# Ranking nanobody variants against a bacterial phage-related protein

The target, a phage-related protein: MGDSRKRLKEFPKDVQVTMGGALMIAQYGGMADNVKPLKGFGSGVFEIVDRYDKNAYRLVYAVQIGEQIYVLHAFQKKSKQGISTPKADLDLIKRRYKDAQEAAKHDR

The starting nanobody, numbered sequentially along its chain: EVQLVESGGGLVQPGGSLTLSCAASGSDFSFYPMAWYRQAPGKKRELVAGIMTFGYTLYMDSVKGRFTISRDNAKNSVYLQMNSLRAEDTAVYYCAAMKIDFVVGTYWGQGTLVTVSS

Computed backbone of the complex, before any changes:
Amino acid sequence: MGDSRKRLKEFPKDVQVTMGGALMIAQYGGMADNVKPLKGFGSGVFEIVDRYDKNAYRLVYAVQIGEQIYVLHAFQKKSKQGISTPKADLDLIKRRYKDAQEAAKHDR
Amino acid sequence: EVQLVESGGGLVQPGGSLTLSCAASGSDFSFYPMAWYRQAPGKKRELVAGIMTFGYTLYMDSVKGRFTISRDNAKNSVYLQMNSLRAEDTAVYYCAAMKIDFVVGTYWGQGTLVTVSS
């Protein structure tokens, strides 16, 4: 949300295109091969994972809030961490998911 | 902010060809996934073709092999080459740029009419 566009624009261009492609597929009702559900959010929150030049990049989006796709967070994951989302990034995603739910109510 | 202007629509006979053009203005053109949509009278707007900045393309099944999407980032332009046109291809064609923001959005052009008729 607030800084996700800025963070995405700071990723390598190849990563930006991969993230954009996955979102384009999601907008048409599909799911790209590099997308996985994000644990702890039920069935409506997903992450796009792209590994590029020895780095892992992630973008988290929600699809079941109204009729639109909400981009909640974009970040680079450091290679020493496990497969789990770091707590600070997870807390930000939780807050922004609540913000997206509130935004969807006011779109009415 | 991206502004999109389509051109190249017109009247053409079945089996004929047209090239649609879309000129984009604004920052970050090379970042935007681009697409062509069409809307026939009384029908919903539908995706025709999409293209990424690396040239990765996708097409609806009914236009595969007949239509080709391309882009020229130096000219901030997207093209749709339409061959072997049929009456069912008659529609207003819209250029679109996908905006990745808090809400995934779309910038639309004004549309260009393509009529395929004898």
């Amino acid at each position: 949300m607030g800084d996700s566009r800025k963070r995405l624009k700071e990723f390598p261009k190849d990563v930006q295109v991969t993230m954009g492609g996955a979102l384009m597929i999601a907008q048409y009702g599909g799911m790209a091969d590099n997308v996985k559900p994000l644990k702890g959010f039920g069935s409506g929150v997903f992450e796009i994972v792209d590994r590029y030049d020895k780095n892992a990049y992630r973008l988290v989006y929600a699809v079941q809030i109204g009729e639109q796709i909400y981009v909640l967070h974009a970040f680079q994951k450091k290679s020493k961490q496990g497969i789990s989302t770091p707590k600070a990034d997870l807390d930000l995603i939780k807050r922004r998911y609540k913000d997206a739910q509130e935004a969807a109510k006011h779109d009415r | 902010e991206v502004q999109l202007v389509e051109s190249g629509g017109g009247l053409v006979q079945p089996g004929g060809s047209l090239t649609l053009s879309c000129a984009a203005s604004g920052s970050d053109f090379s970042f935007y996934p681009m697409a062509w949509y069409r809307q026939a009278p009384g029908k919903k707007r539908e995706l025709v073709a999409g293209i990424m900045t690396f040239g990765y393309t996708l097409y609806m099944d009914s236009v595969k092999g007949r239509f080709t999407i391309s882009r020229d980032n130096a000219k901030n332009s997207v093209y749709l080459q339409m061959n072997s046109l049929r009456a069912e291809d008659t529609a207003v064609y819209y250029c679109a740029a996908m905006k990745i923001d808090f809400v995934v959005g779309t910038y639309w052009g004004q549309g260009t009419l393509v009529t395929v008729s004898s």

Every structure and outcome here is a computed prediction, with no laboratory measurement behind it.

## Side chains across the binding loops

The first candidate carries Phe31Glu in the binder's CDR1, where the phenylalanine has no consistent target contact. Which is predicted to bind more strongly, the candidate or the starting design?

Prediction: The candidate appears stronger and becomes the incumbent, the design on which changes are built. Glu31 also lacks a steady partner, but binder Tyr37 now meets target Gln27, and binder Trp108 meets target Tyr28. The benefit may be indirect.

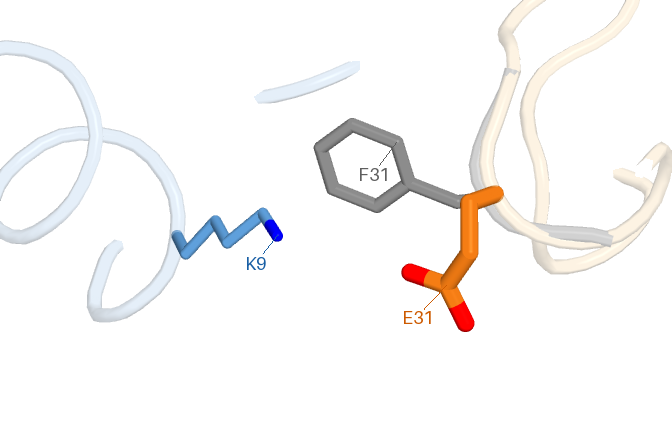
Phe31Glu near target Lys9, with the old binder laid onto the new pose (old side chain gray, new one orange, target residues blue). Here and below, any dashes link polar atoms that lie close in one sampled model; the discussion ignores those that don't recur across predictions.

Next comes Phe54Leu + Phe102Tyr. In CDR2, Phe54 rests against target Lys13, Gln16 and Val17. In CDR3, Phe102 contacts target Tyr70, Asp99 and Ala100, and its backbone hydrogen-bonds to that of target Val71. If built, would this candidate beat the incumbent?

Prediction: Probably not; it would fall short. No reliable binding pose emerges. Either losing a ring or adding a hydroxyl could be responsible.

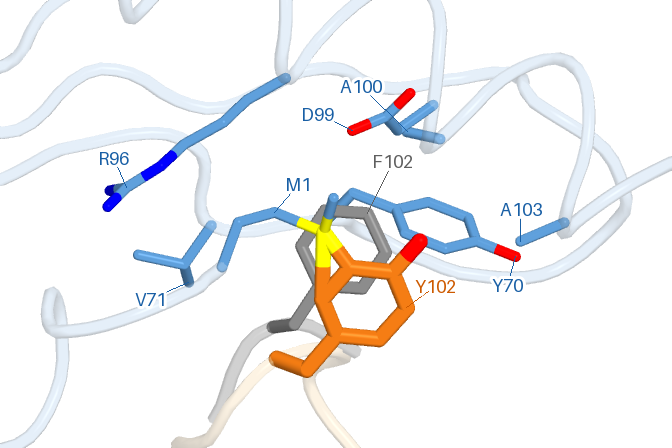
Phe102Tyr among target residues including Tyr70, Val71, Asp99 and Ala100.

Met52Asn + Phe102Glu alters that same CDR3 ring and a CDR2 methionine lying against target Val17 and Met24. How does modelled binding compare with the incumbent's?

Prediction: It is far worse, and the binder cannot be placed with confidence. Polar groups probably suit these largely hydrophobic contacts poorly, though the two effects cannot be separated.

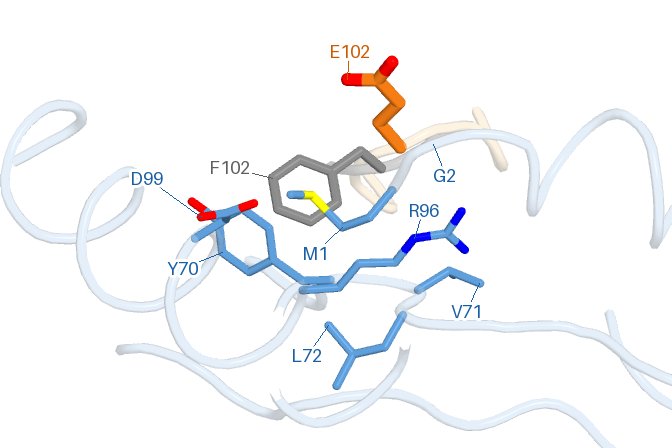
Phe102Glu with target residues including Tyr70, Val71, Arg96 and Asp99.

Lys99Tyr replaces a CDR3 lysine that has no regular partner on the target. Is the target expected to be bound less tightly?

Prediction: Yes, less tightly. The pose becomes uncertain, and the contacts do not explain why.

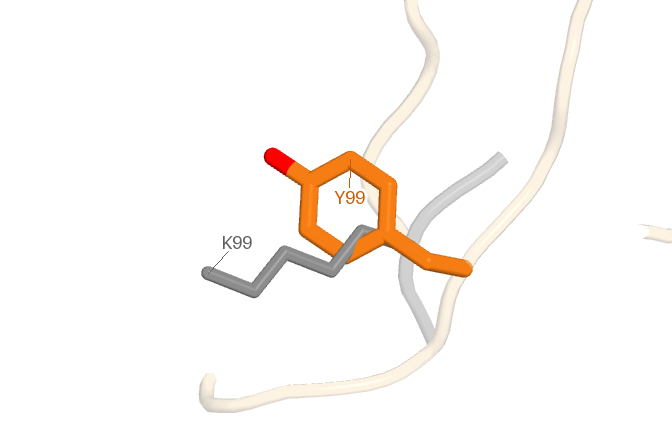
Lys99Tyr, with no target residue close enough to draw.

## CDR2 and the target's helical face

Leu58Asp puts a carboxylate where the binder's leucine touches target Val17 and Gly21. Is predicted binding worse or better?

Prediction: Far worse, with no dependable pose. Burying a charge against this nonpolar patch is likely to be costly.

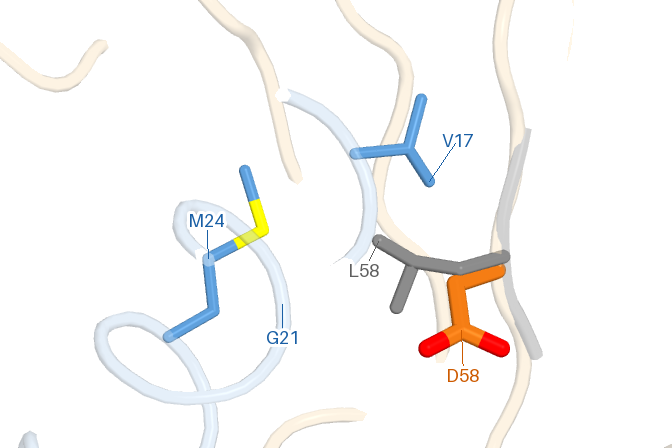
Leu58Asp laid onto the earlier design's pose, beside target Val17, Gly21 and Met24.

Met52Tyr swaps the flexible side chain on target Val17 and Met24 for a ring. Which ranks higher in predicted binding, candidate or incumbent?

Prediction: The incumbent. Tyr52 keeps both partners, adds target Gly20 and hydrogen-bonds to the target backbone at Val17 and Gly21, while binder Tyr56 reaches target Asp14. However, binder Ala35, Tyr37 and Leu47 lose target Met24, Gln27 and Ile25, respectively. The ring may gain locally by displacing the rest of the interface.

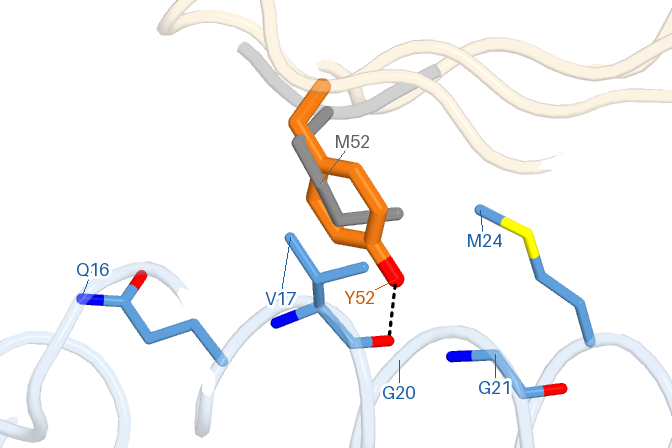
Met52Tyr facing target Gln16, Val17, Gly20, Gly21 and Met24.

Gly50Ser adds a small side chain where the binder only grazes target Met24. Would this candidate be expected to outbind the incumbent?

Prediction: Probably not; it would fall far short. No convincing pose is found, suggesting that glycine leaves room needed by target Met24.

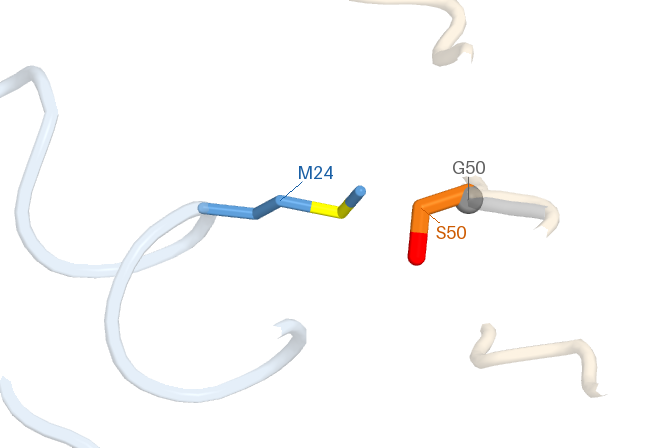
Gly50Ser laid onto the earlier design's pose, next to target Met24.

## The margins of CDR1 and CDR3

Glu31Tyr restores a ring at a binder position currently without a steady contact. How does the candidate compare in computed binding?

Prediction: It binds worse than the incumbent. Tyr31 finds no lasting partner either. Glutamate outranks both aromatics, perhaps because its charge complements nearby target Lys9.

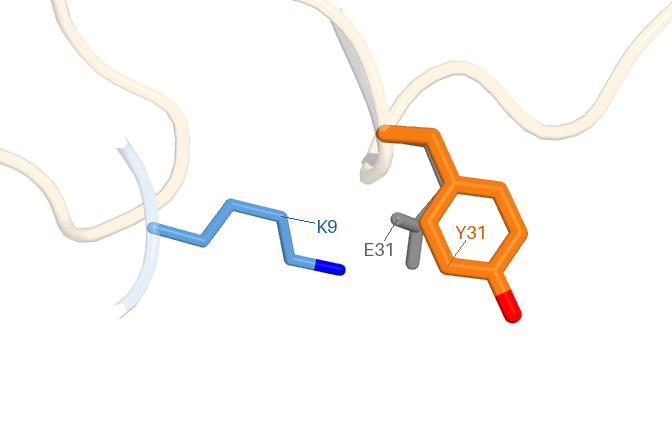
Glu31Tyr near target Lys9.

Gly105Lys adds a long, positive side chain at a CDR3 position with no persistent target contact. Will the modelled binder hold the target less tightly?

Prediction: No, more tightly, so Lys105 joins Glu31 in the incumbent. The lysine makes no steady contact itself. Binder Tyr56 gains one with target Asp14, but the cause of the improvement is unclear.

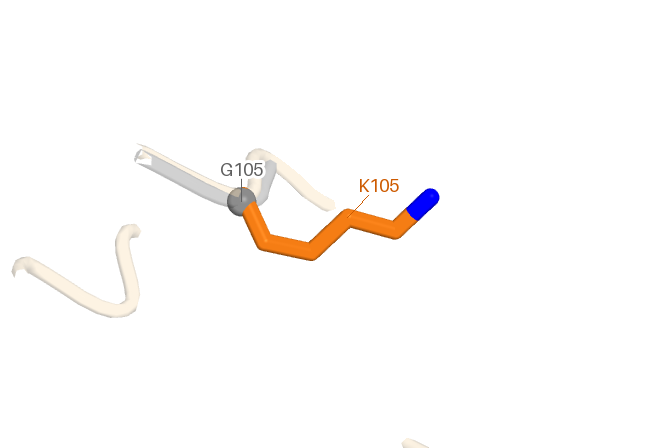
Gly105Lys, with no target residue within drawing distance.

## Around target Val17

Phe54Glu + Tyr56Ser removes two binder rings. Both touch target Lys13 and Val17; the first also meets target Gln16, the second Asp14. Does predicted binding get worse or better?

Prediction: Worse. Both replacements merely brush target Val17, and binder Leu58 loses its contact there. Reduced hydrophobic coverage is a plausible cause.

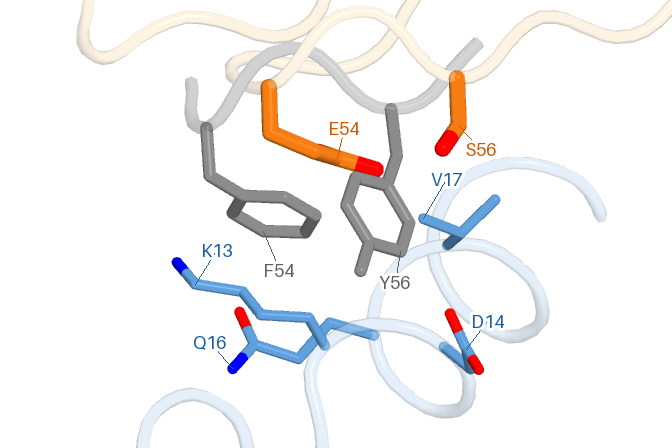
Phe54Glu + Tyr56Ser opposite target Lys13, Asp14, Gln16 and Val17.

Tyr56Gly removes only the ring on target Lys13, Asp14 and Val17. Which is computed to bind more strongly, candidate or incumbent?

Prediction: Neither; they look equivalent, and the incumbent stays. Gly56 hardly reaches target Val17, while binder Met52 picks up target Gly20. This ring seems dispensable, which points toward Phe54Glu as the likelier problem in the preceding pair.

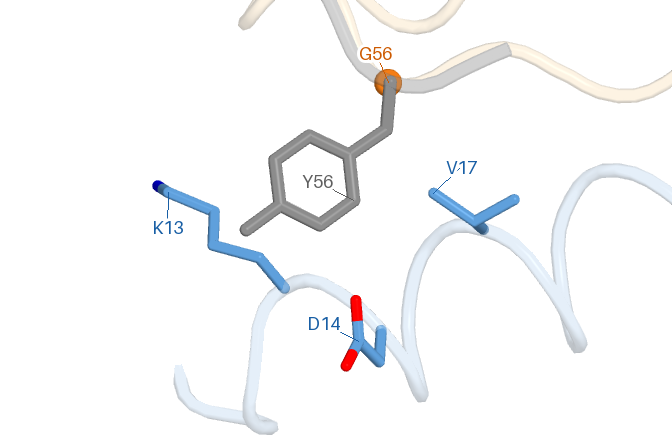
Tyr56Gly beside target Lys13, Asp14 and Val17.

Phe54Tyr adds a hydroxyl to the ring covering target Lys13, Gln16 and Val17. If made, would it surpass the incumbent?

Prediction: Probably not; it would bind more weakly. Of those target partners, only Lys13 remains. The polar hydroxyl may keep the ring from settling against the helix.

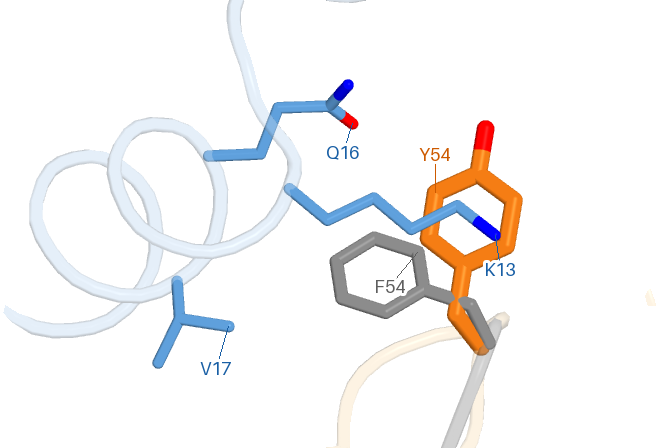
Phe54Tyr with target Lys13, Gln16 and Val17.

Leu58Tyr enlarges the side chain on target Val17 and Gly21. Where does that leave predicted binding?

Prediction: Comparable to the incumbent's, so Leu58 stays. Tyr58 contacts target Gly21 and Ile25, while binder Phe54 loses target Val17. The gains and losses may cancel.

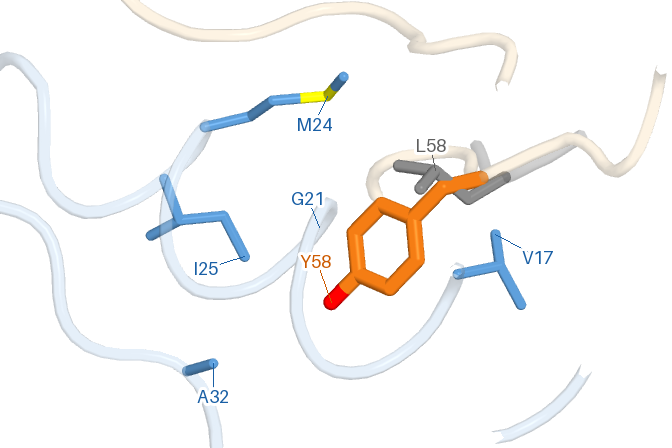
Leu58Tyr among target residues including Val17, Gly21 and Ile25.

## CDR2 and CDR3 on the target's helices and strand

Tyr56Gly + Lys99Tyr combines two familiar changes. Binder Tyr56 touches target Lys13, Asp14 and Val17, whereas binder Lys99 has no steady partner. Is a looser hold on the target expected?

Prediction: No, a tighter one, and both changes enter the incumbent. Gly56 only skims target Val17, and binder Met52 gains target Gly20. Tyr99 lies against target Arg5 and hydrogen-bonds to it. That arginine also gains a salt bridge with binder Glu31 and a hydrogen bond with the backbone of binder Ile100.

Alone, Tyr56Gly is neutral, and Lys99Tyr is unfavorable in a design lacking Lys105. The tyrosine's value therefore seems to depend on Gly56, Lys105 or both.

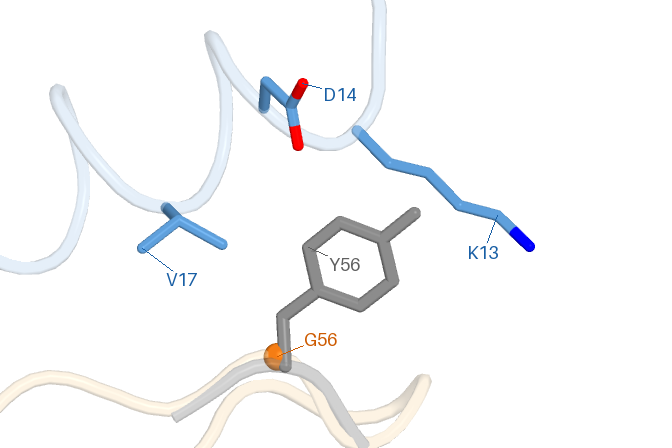
The Tyr56Gly half of the pair, near target Lys13, Asp14 and Val17.

Met52Ser + Tyr99Leu replaces the methionine on target Val17, Gly20 and Met24 and the tyrosine bonded to target Arg5. Is modelled binding better or worse?

Prediction: Worse. Ser52 scarcely meets target Val17, and Leu99 scarcely meets target Arg5. Binder Glu31 and Ile100 lose their bonds to that arginine, and binder Leu58 leaves the valine. Either change could contribute, since both patches thin out.

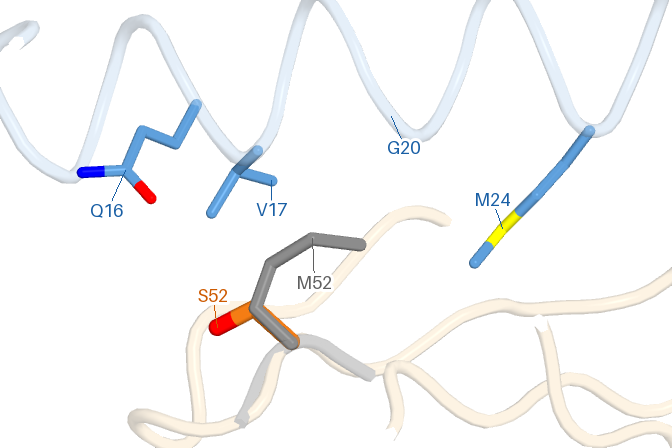
Met52Ser facing target Gln16, Val17, Gly20 and Met24.

Phe102Leu shrinks the side chain now nestled among target Met1, Tyr70, Asp99 and Ala100. Does the candidate or the incumbent have the stronger predicted binding?

Prediction: The incumbent. Leu102 preserves the backbone hydrogen bond with target Val71, but its packing is limited to target Tyr70. Leucine is probably too small to span the site.

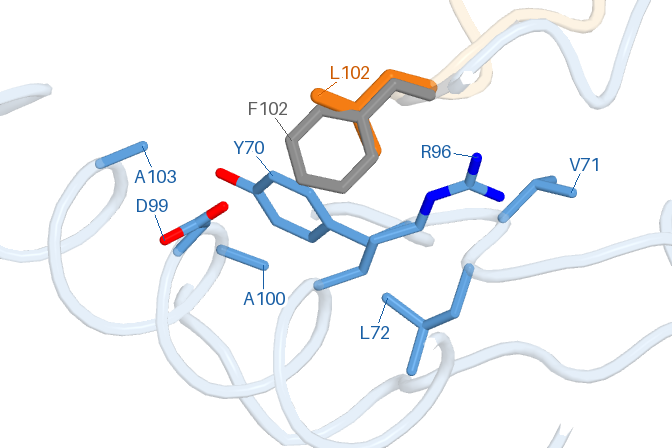
Phe102Leu with target residues including Tyr70, Val71, Asp99 and Ala100.

Gly56Pro stiffens CDR2 where the glycine lightly touches target Val17. Once built, would it beat the incumbent?

Prediction: Probably not; it would trail. Pro56 sits against target Val17, but binder Leu58 loses that contact, and binder Glu31 loses salt bridges to target Arg5 and Lys9. Proline's restricted backbone may shift the binder's position.

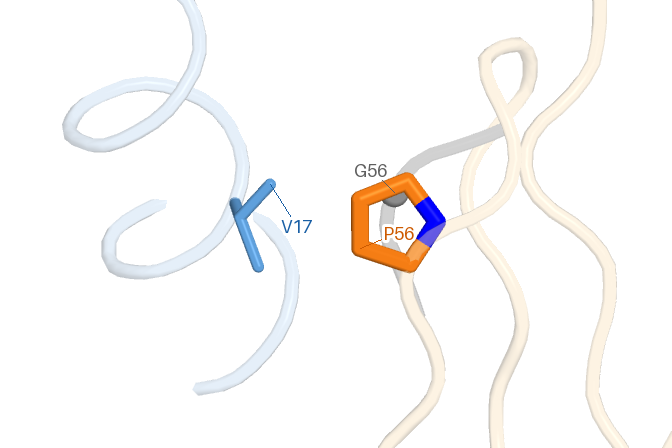
Gly56Pro next to target Val17.

Phe102Val + Val103Leu changes the ring on target Met1, Tyr70, Asp99 and Ala100, and its neighbor on target Gln68 and Tyr70. How does computed binding compare afterward?

Prediction: It is worse than the incumbent's. Leu103 keeps both partners, while Val102 retains only target Met1 and the backbone bond to target Val71. The missing ring is the likelier cause, though this pair does not isolate it.

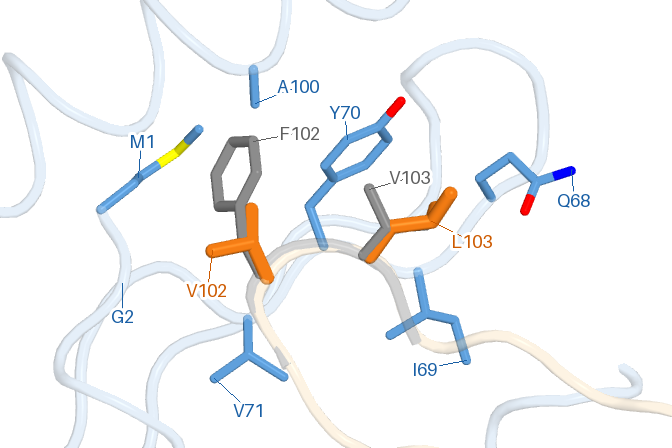
Phe102Val + Val103Leu with target residues including Met1, Gln68, Tyr70 and Val71.

Phe102Trp offers a larger ring to the same site at target Met1, Tyr70, Asp99 and Ala100. Is the target predicted to be bound less tightly?

Prediction: Yes, less tightly. Trp102 keeps the backbone bond and most partners, trading target Asp99 for Ala103. With smaller and larger replacements both trailing, shape seems to matter more than bulk.

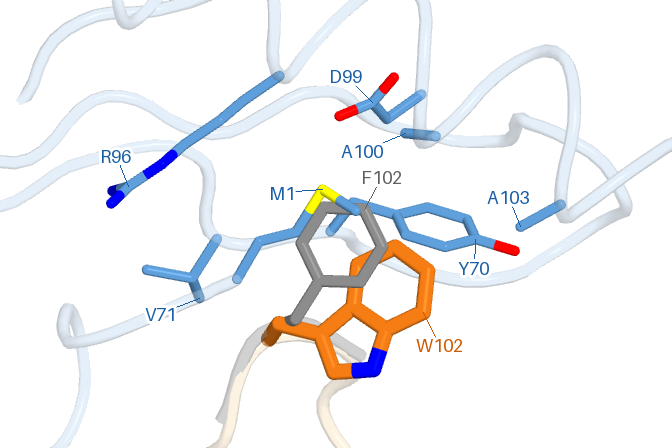
Phe102Trp among target residues including Met1, Tyr70, Asp99, Ala100 and Ala103.

## The whole interface

The best design carries Phe31Glu + Tyr56Gly + Lys99Tyr + Gly105Lys. It is predicted to bind far better than the start, with moderate confidence in the modelled interface.

Its sequence: EVQLVESGGGLVQPGGSLTLSCAASGSDFSEYPMAWYRQAPGKKRELVAGIMTFGGTLYMDSVKGRFTISRDNAKNSVYLQMNSLRAEDTAVYYCAAMYIDFVVKTYWGQGTLVTVSS

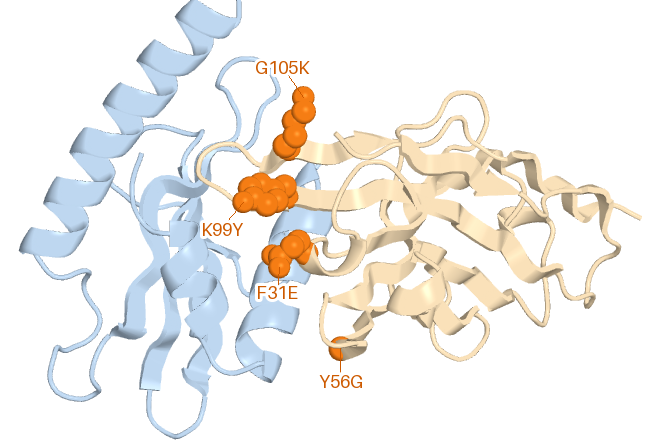
The final complex, with the target pale blue, the binder pale orange and side chains that differ from the start as orange spheres.

The predictions favor hydrophobic coverage of the target's helical face from Lys13 to Ile25. Binder Met52, Phe54 and Leu58 surround target Val17, with tyrosine tolerated at 58, while binder Met98 and Ile100 cover target Leu23. Binder Gly50 appears to leave necessary room. The framework's Tyr37, Arg45, Leu47 and Trp108, none varied here, extend the interface over target Met24, Ile25, Gln27 and Tyr28.

In CDR3, the backbones of Phe102 and Val104 pair with the target strand at Val71 and Ile69, and phenylalanine is the preferred side chain at 102. Target Arg5 and Lys9 favor an acidic partner in binder Glu31. Binder Tyr99 also engages that arginine when accompanied by Gly56 and Lys105.

The predictions argue against aspartate at binder position 58, serine at 50, proline at 56, tyrosine at 52 or 54, and resizing the ring at 102. They favor keeping the hydrophobic fit intact and placing charge where the target offers a complementary one.